Q: What is the target, and where does the binder sit on it?

A: It is guanylate kinase from Candidatus Magasanikbacteria, an enzyme that phosphorylates GMP. The site spans an arginine-rich helical surface and a neighbouring region of strands and loops.

Q: Here is the target: MKSVIFILMGPSGVGKTVIGHALLRRFKRLKKIVTYTTRPQRPRETNHIDYHFVSPQEFERKVATGDFIEHAAVHGDQYGSAWHDLDALRNAGNSALFIIDIQGAKIFKRKLKDAVTIFLAPDSLESLRARISRRRSNESREQVERRMETARREMAQKDWAQHVVVNNQGRRGDAIQRVAQIMKSHMYPPHT

And here is the starting design, a 63-residue minibinder: EFDFDALLDLYFSEALDVLLEWFEEGADSYGFTDETFDEYYDALMRYYYGADDPDFDYDDRDA

This is the structural model for those sequences.
């Protein structure tokens, strides 16, 4: 098995969390990179499992010392993935999974040219809207529309990724299987 | 016999593991559909995170 860096991206609500988790269950040597964040830890989250929860000051120190492969501000909080976590995971013989947006994926790809990029696409923007509205029922119509505009922009760039997989409504198992086939082909390439 | 309330005693990742096991085992035998999975997953998200999915945190970068 080759140690491979996988970057899974796709618009909000497409199913990145569920599909990513299913792949982590399927591949024992695939590990998710734990993201650093400055947003407050929620009561049922676990530090160093769900996120590395850090102060804004500690985050800025890590930015200044070049600790992050990629970092971004999102809704006034900071998120970043650290070189140390990637290096430790790979030194242990694992493949890495990053779940990030397409802008972060582009930064990763520039710094890690061998990273494999996979874009999850919905079967339609209307099905995506329905999922966002269900999960974000406390959001205003204007907030939902902003998420949909972001999704449209990401969908317009989907072919930047090496692989595009459609998560058809009601066919989650097919999407999981297709991403698993892609990951397997990179971790266990043919000799030719 | 999918005991959803038993999931709520677990950490989120453990609850999601069990839910995925139910989906894999139940797809043929008990009609545990993608729709049923989505209903339970949405209930887990509301319980653990309220209206906010933490993986959505990366979806809306500030400019």

How do they meet?

A: All structures and binding effects here are computed predictions, not measurements. The binder's helix 2 lays L16, D17 and L20 against the target around H21 and R25. Helix 3 places F37 against target V18 and R172, with binder aspartates pairing with nearby arginines. An acidic tail loop runs across the rest of the site.

Q: What happens with the mutant F37W/Y58W?

A: It ranks worse than the start, which remains the current lead. Binder F37 rested on target V18 and R172, while Y58 in the tail touched target T35, Y79 and I100 and hydrogen-bonded to E70 and G80. The mutant cannot be placed reliably. Tryptophan may be too bulky, but neither edit can be singled out.

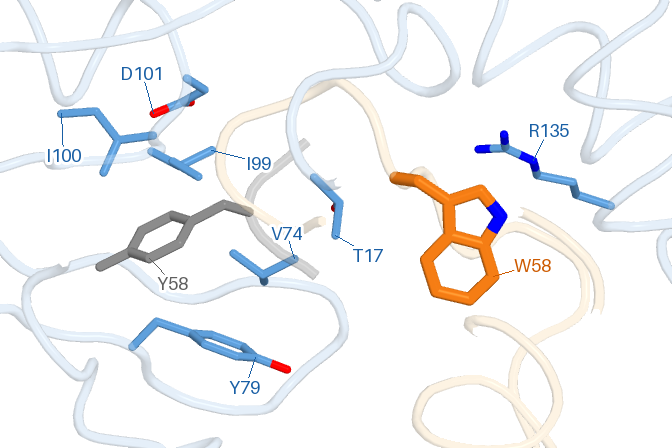
Y58W laid onto the earlier pose, with the old side chain gray, the new one orange and target residues, including Y79 and I100, blue. Only one of the repeated predictions is pictured each time, with dashes for its possible hydrogen bonds; the discussion ignores those that don't recur across predictions.

Q: And D53Q, in the tail?

A: Predicted affinity is about the same, so the edit is not kept. A salt bridge to target R135 gives way to a hydrogen bond from the binder backbone to target R136, and binder D55 replaces D52 as that arginine's salt-bridge partner. The acidic tail seems able to compensate.

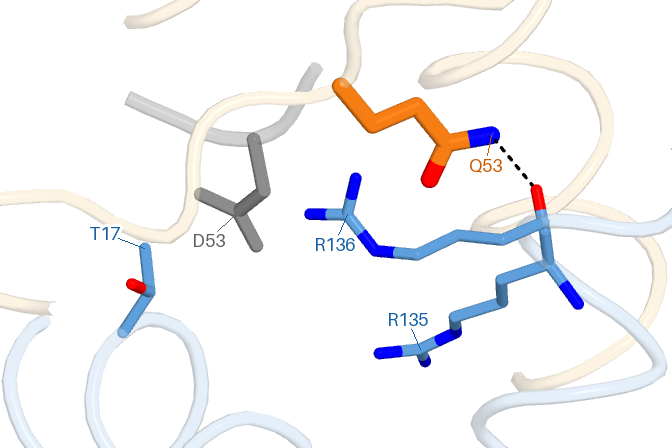
D53Q beside target T17, R135 and R136.

Q: What about Y11T/F23W?

A: This mutant is predicted to bind more tightly and becomes the current lead. In helix 2, F23 only grazed target R172 and G173, whereas W23 settles against both and reaches I176. Binder loop position 11 makes little contact either way. The larger ring plausibly fills spare room, though its effect is not isolated.

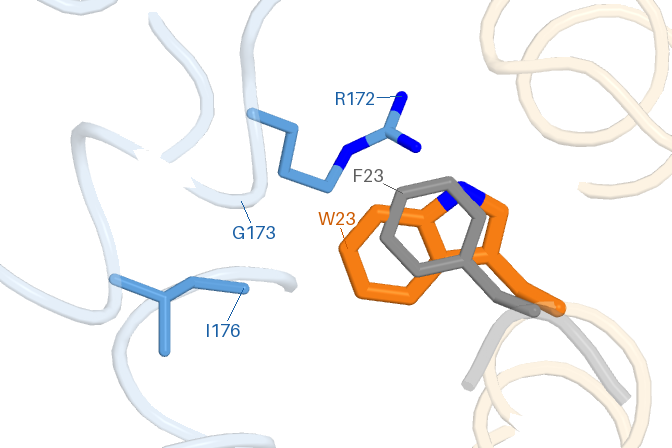
F23W with target R172, G173 and I176.

Q: How does E21F/F56I fare?

A: It ranks level with the current lead and is set aside. Position 21 in helix 2 only brushes target R25 with either side chain. In the tail, F56 lay against target S12 and R136, while I56 merely skims V74 and H75, suggesting that the ring's contacts contribute little.

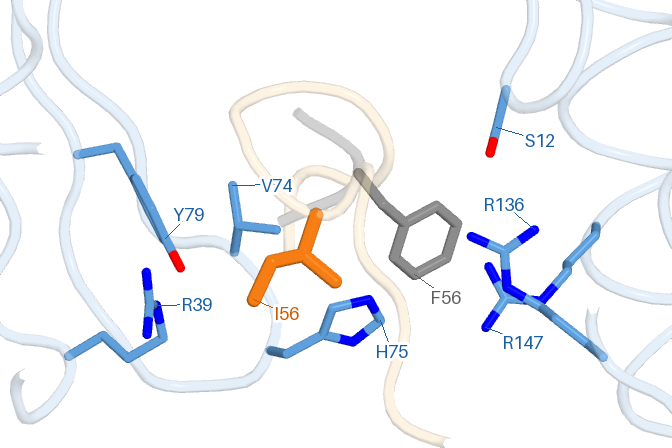
F56I among target S12, V74, H75 and R136.

Q: What does R46K/F56Y do?

A: Predicted binding is essentially unchanged, and neither edit is kept. R46 in helix 3 had no lasting partner, and K46 hardly reaches target R134. Y56 loses the contacts with target S12 and R136, which again look dispensable.

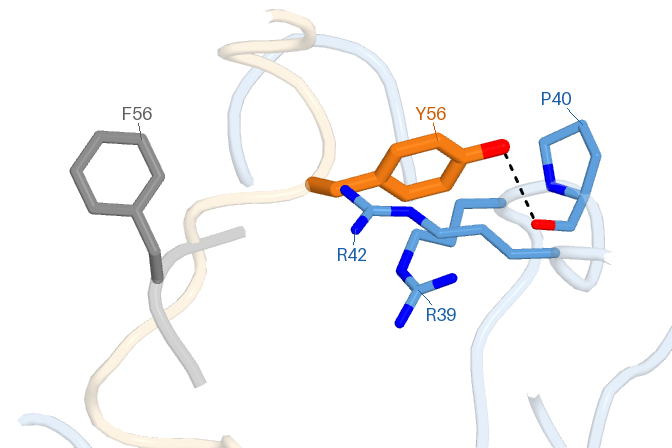
F56Y near target R39, P40 and R42, with the old binder laid onto the new pose.

Q: And D34Y/Y58T?

A: Predicted affinity decreases, so the current lead stands. D34 in helix 3 made a salt bridge to target R172 and hydrogen bonds to the nearby backbone, and binder Y58 leaned on target T35, Y79 and I100. The mutant's placement is too uncertain to show what replaces these contacts.

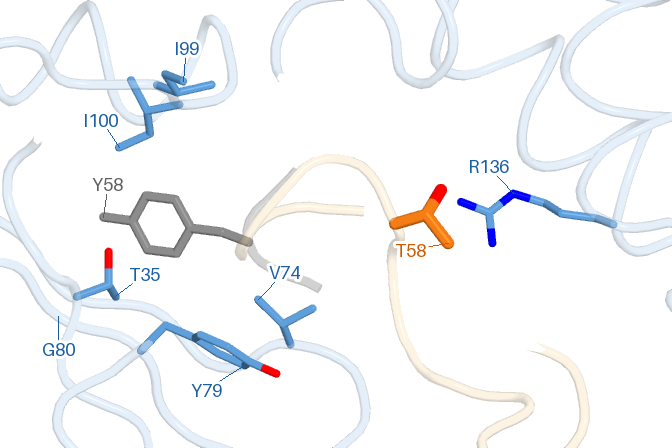
Y58T laid onto the earlier pose, near target T35, Y79 and I100.

Q: What comes of F12L/D60V?

A: It scores below the current lead and is dropped. In helix 2, L12 gains a backbone hydrogen bond with target R44, which F12 only grazed. In the tail, V60 trades a salt bridge with target R147 for contact with T150. Binder D34 also loses its bridge to target R172, so lost charge pairing may outweigh the gains.

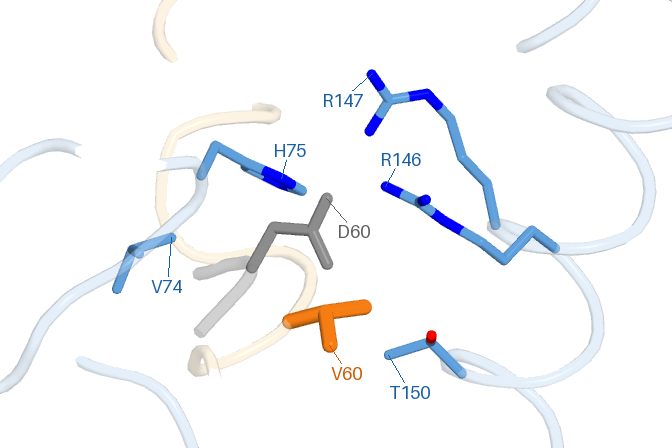
D60V with target H75, R147 and T150.

Q: How about S13Y, in helix 2?

A: The edit is predicted to strengthen binding and is carried forward. S13 offered just a backbone hydrogen bond to target H21. Y13 lies against target H21 and I49 and hydrogen-bonds to K32. Tyrosine probably suits this mixed patch because its ring covers surface while its hydroxyl reaches a polar partner.

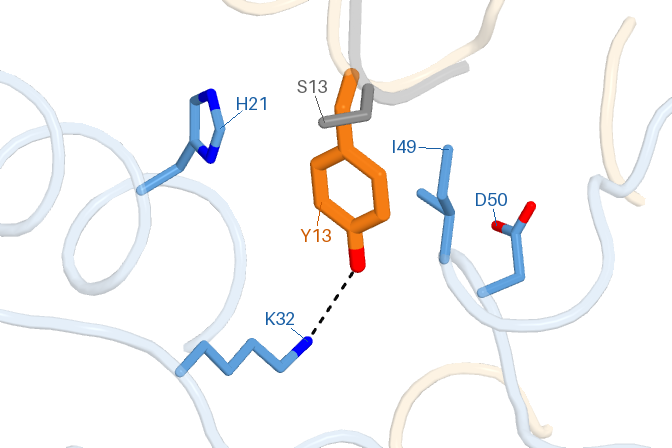
S13Y among target H21, K32, I49 and D50.

Q: What is the effect of D34N/D59S?

A: The mutant is predicted to bind more weakly and is not kept. N34 still touches target G170 but, being neutral, loses the salt bridge to R172. Tail position 59 has only glancing contacts before and after. The lost bridge is a possible cause, although both edits remove negative charge.

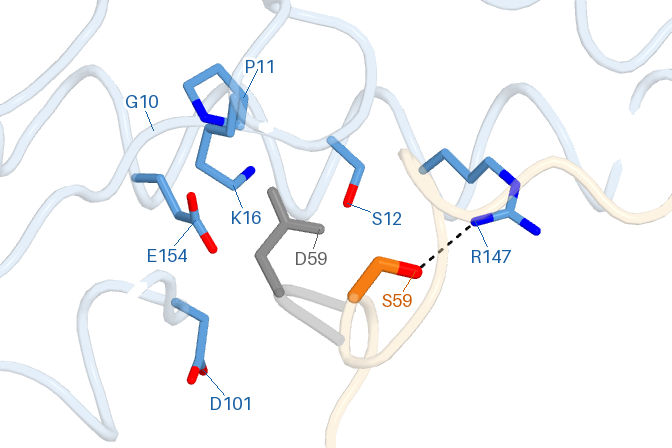
D59S near target S12, K16 and R147.

Q: And E21D/F37I?

A: It ranks far worse, leaving the current lead in place. Binder E21 scarcely met target R25, whereas F37 sat against target V18 and R172. A branched isoleucine may be a poor substitute for the flat ring, but the edits come together and no dependable arrangement emerges for the mutant.

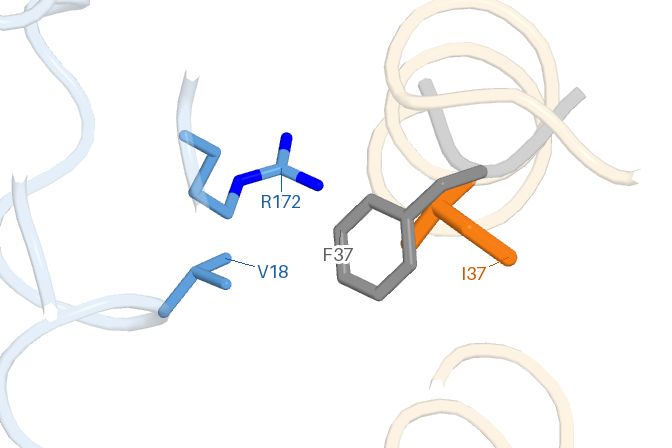
F37I with target V18 and R172.

Q: Where does L16E/D60A land?

A: Far below the current lead in predicted affinity, so both edits are discarded. E16 keeps leucine's contact with target H21 and adds a hydrogen bond, while A60 loses faint contacts with target V74 and H75. The binder shifts, and its D17 lets go of target H21. A charge at binder position 16 may unsettle helix 2.

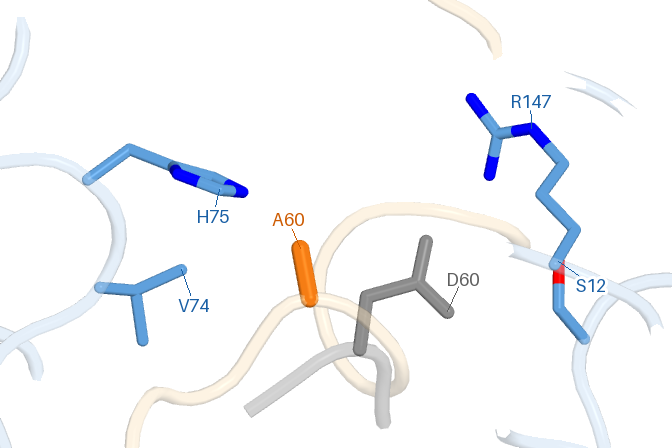
D60A near target S12, V74, H75 and R147.

Q: What happens with E21Q/Y58P?

A: Predicted affinity increases, making this the current lead. Binder position 21 stays at the fringe of target R25. P58 gives up tyrosine's contacts with target T35 and I100, and its backbone hydrogen-bonds to target Y51 as the binder repositions. Proline may restrict the tail to a useful shape, though Q21 could contribute too.

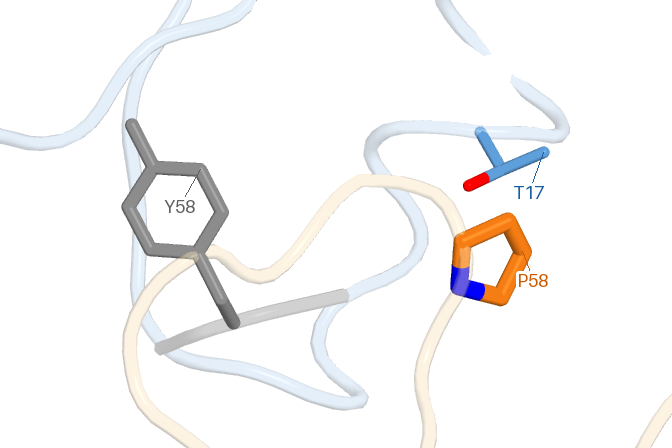
Y58P beside target T17, with the old binder laid onto the new pose.

Q: How does F37L/A63S compare?

A: The pair is predicted to weaken binding and is dropped. L37 keeps contact with target R172 but no longer reaches V18. At the tail's tip, S63 loses the backbone hydrogen bond to target H75. Tryptophan, isoleucine and leucine at binder position 37 all accompany poorer rankings, suggesting that phenylalanine fits best, though each comes with another edit.

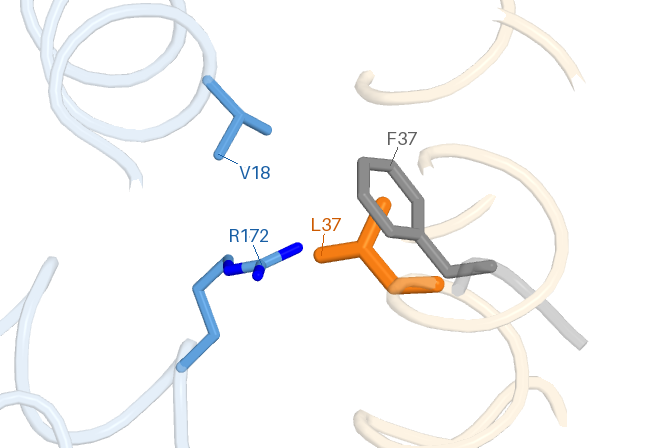
F37L with target V18 and R172.

Q: And M45L/D55Y?

A: It scores above the current lead and replaces it. Position 45 in helix 3 has little contact either way. Binder D55 hydrogen-bonded to target Q143 and R147 but sat near the negative E139. Y55 instead rests on target R131 and hydrogen-bonds to R134 and Q169, while binder D57 gains a hold on target K16. Relieved repulsion and new ring contact may both help, but D55Y is not isolated.

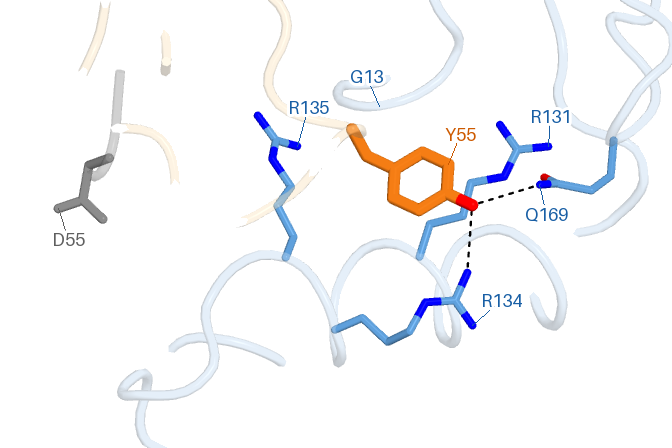
D55Y with target R131, R134 and Q169, the old binder laid onto the new pose.

Q: What does R61E do in the tail?

A: It ranks worse, so arginine stays. R61 formed salt bridges with target E70 and D101 and lay along V74, Y79 and I100. E61 turns to target R39, Y51 and Y79, and the binder moves. The target's acidic pair probably repels glutamate, and the new partners seem not to compensate.

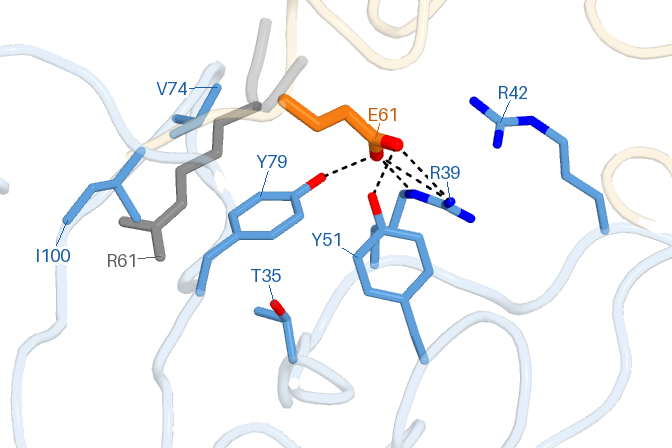
R61E among target R39, Y51, V74, Y79 and I100.

Q: What about Y49K/R61S?

A: Predicted affinity decreases sharply, and the current lead holds. Y49 in helix 3 touched target E45 and hydrogen-bonded to D50, whereas K49 ends up near the positive target R136 as the binder shifts. The short S61 loses the bridges to target E70 and D101. Repulsion may compound the loss of that anchor.

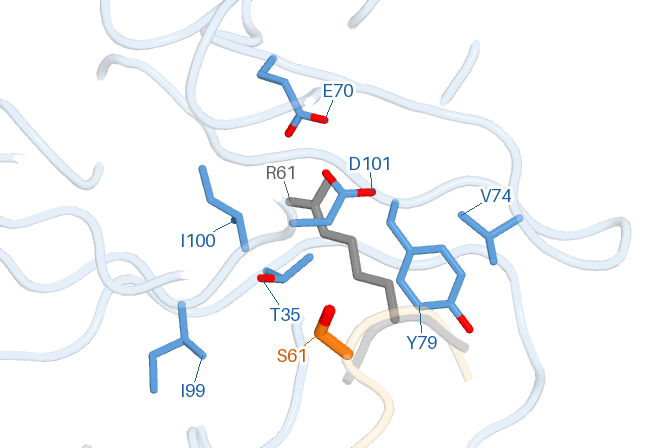
R61S with target E70, Y79, I100 and D101.

Q: How does D34Y fare alone?

A: It is predicted to bind more weakly and is not kept. In the current lead, D34 only brushes target G170 and R172. Y34 presses against both and hydrogen-bonds to the G170 backbone, so the contacts do not explain the decline.

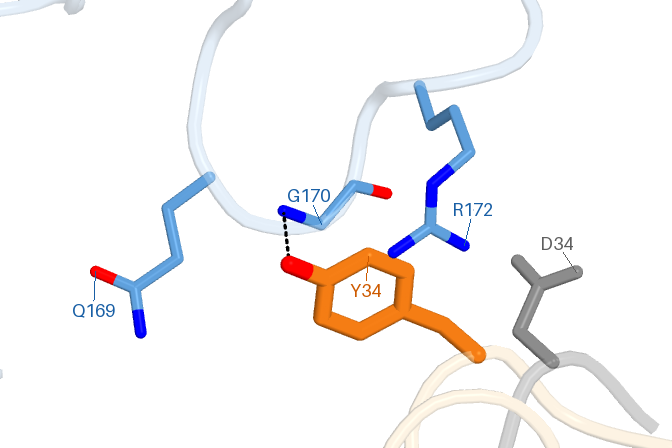
D34Y beside target Q169, G170 and R172.

Q: And Y55H/A63F?

A: This mutant scores below the current lead, which is retained. H55 touches target R39, abandoning tyrosine's contacts with R131, R134 and Q169. F63 swaps a backbone hydrogen bond to target R42 for contact with S12 and T150. Histidine may be too short to reach tyrosine's partners, though either edit could be responsible.

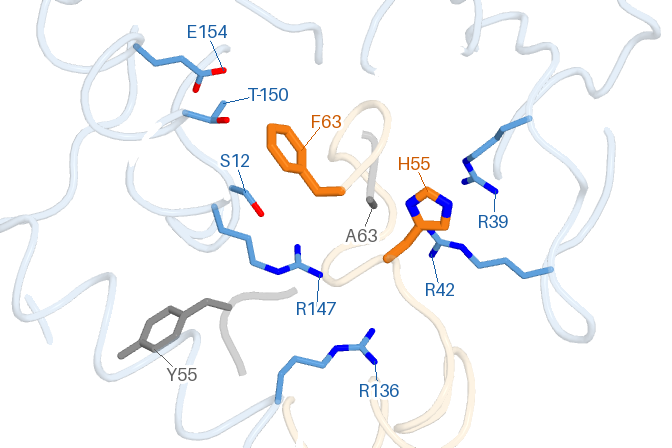
Y55H/A63F near target S12, R39, R42 and T150, with the old binder laid onto the new pose.

Q: Which design ranks best overall?

A: The one carrying Y11T/S13Y/E21Q/F23W/M45L/D55Y/Y58P. It ranks far better than the start, and its interface is predicted with confidence.

Its sequence is: EFDFDALLDLTFYEALDVLLQWWEEGADSYGFTDETFDEYYDALLRYYYGADDPYFDPDDRDA

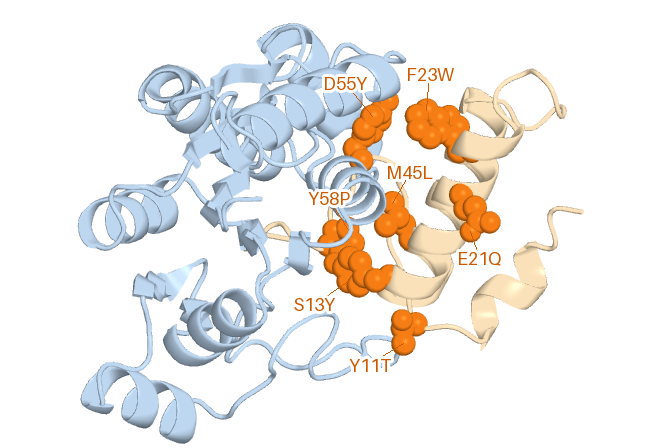
The whole final complex, with the target pale blue, the binder pale orange and side chains that differ from the start as orange spheres.

Q: What does this target want from a binder?

A: The predictions favor aromatic side chains matched to particular patches. The clearest case is binder Y13, which reaches target K32 and I49. Paired edits also support W23 against target R172, G173 and I176, F37 against target V18 and R172, and Y55 beside target R131 and R134. Binder L16 and L20 supply nonpolar contact around target H21.

They also favor charges matched locally. Binder D17 and E24 pair with target R25, and binder D38 with target R172. In the tail, where proline appears to suit position 58, D59 and D60 pair with target K32 and K16 respectively. Binder position 61 does best with a long, positive arginine facing target E70 and D101.

The predictions argue against removing that arginine or putting tyrosine at binder position 34. With less certainty, they disfavor replacing binder F37, Y55 or D60, or placing glutamate at 16 or lysine at 49. Added contact alone does not guarantee higher predicted affinity.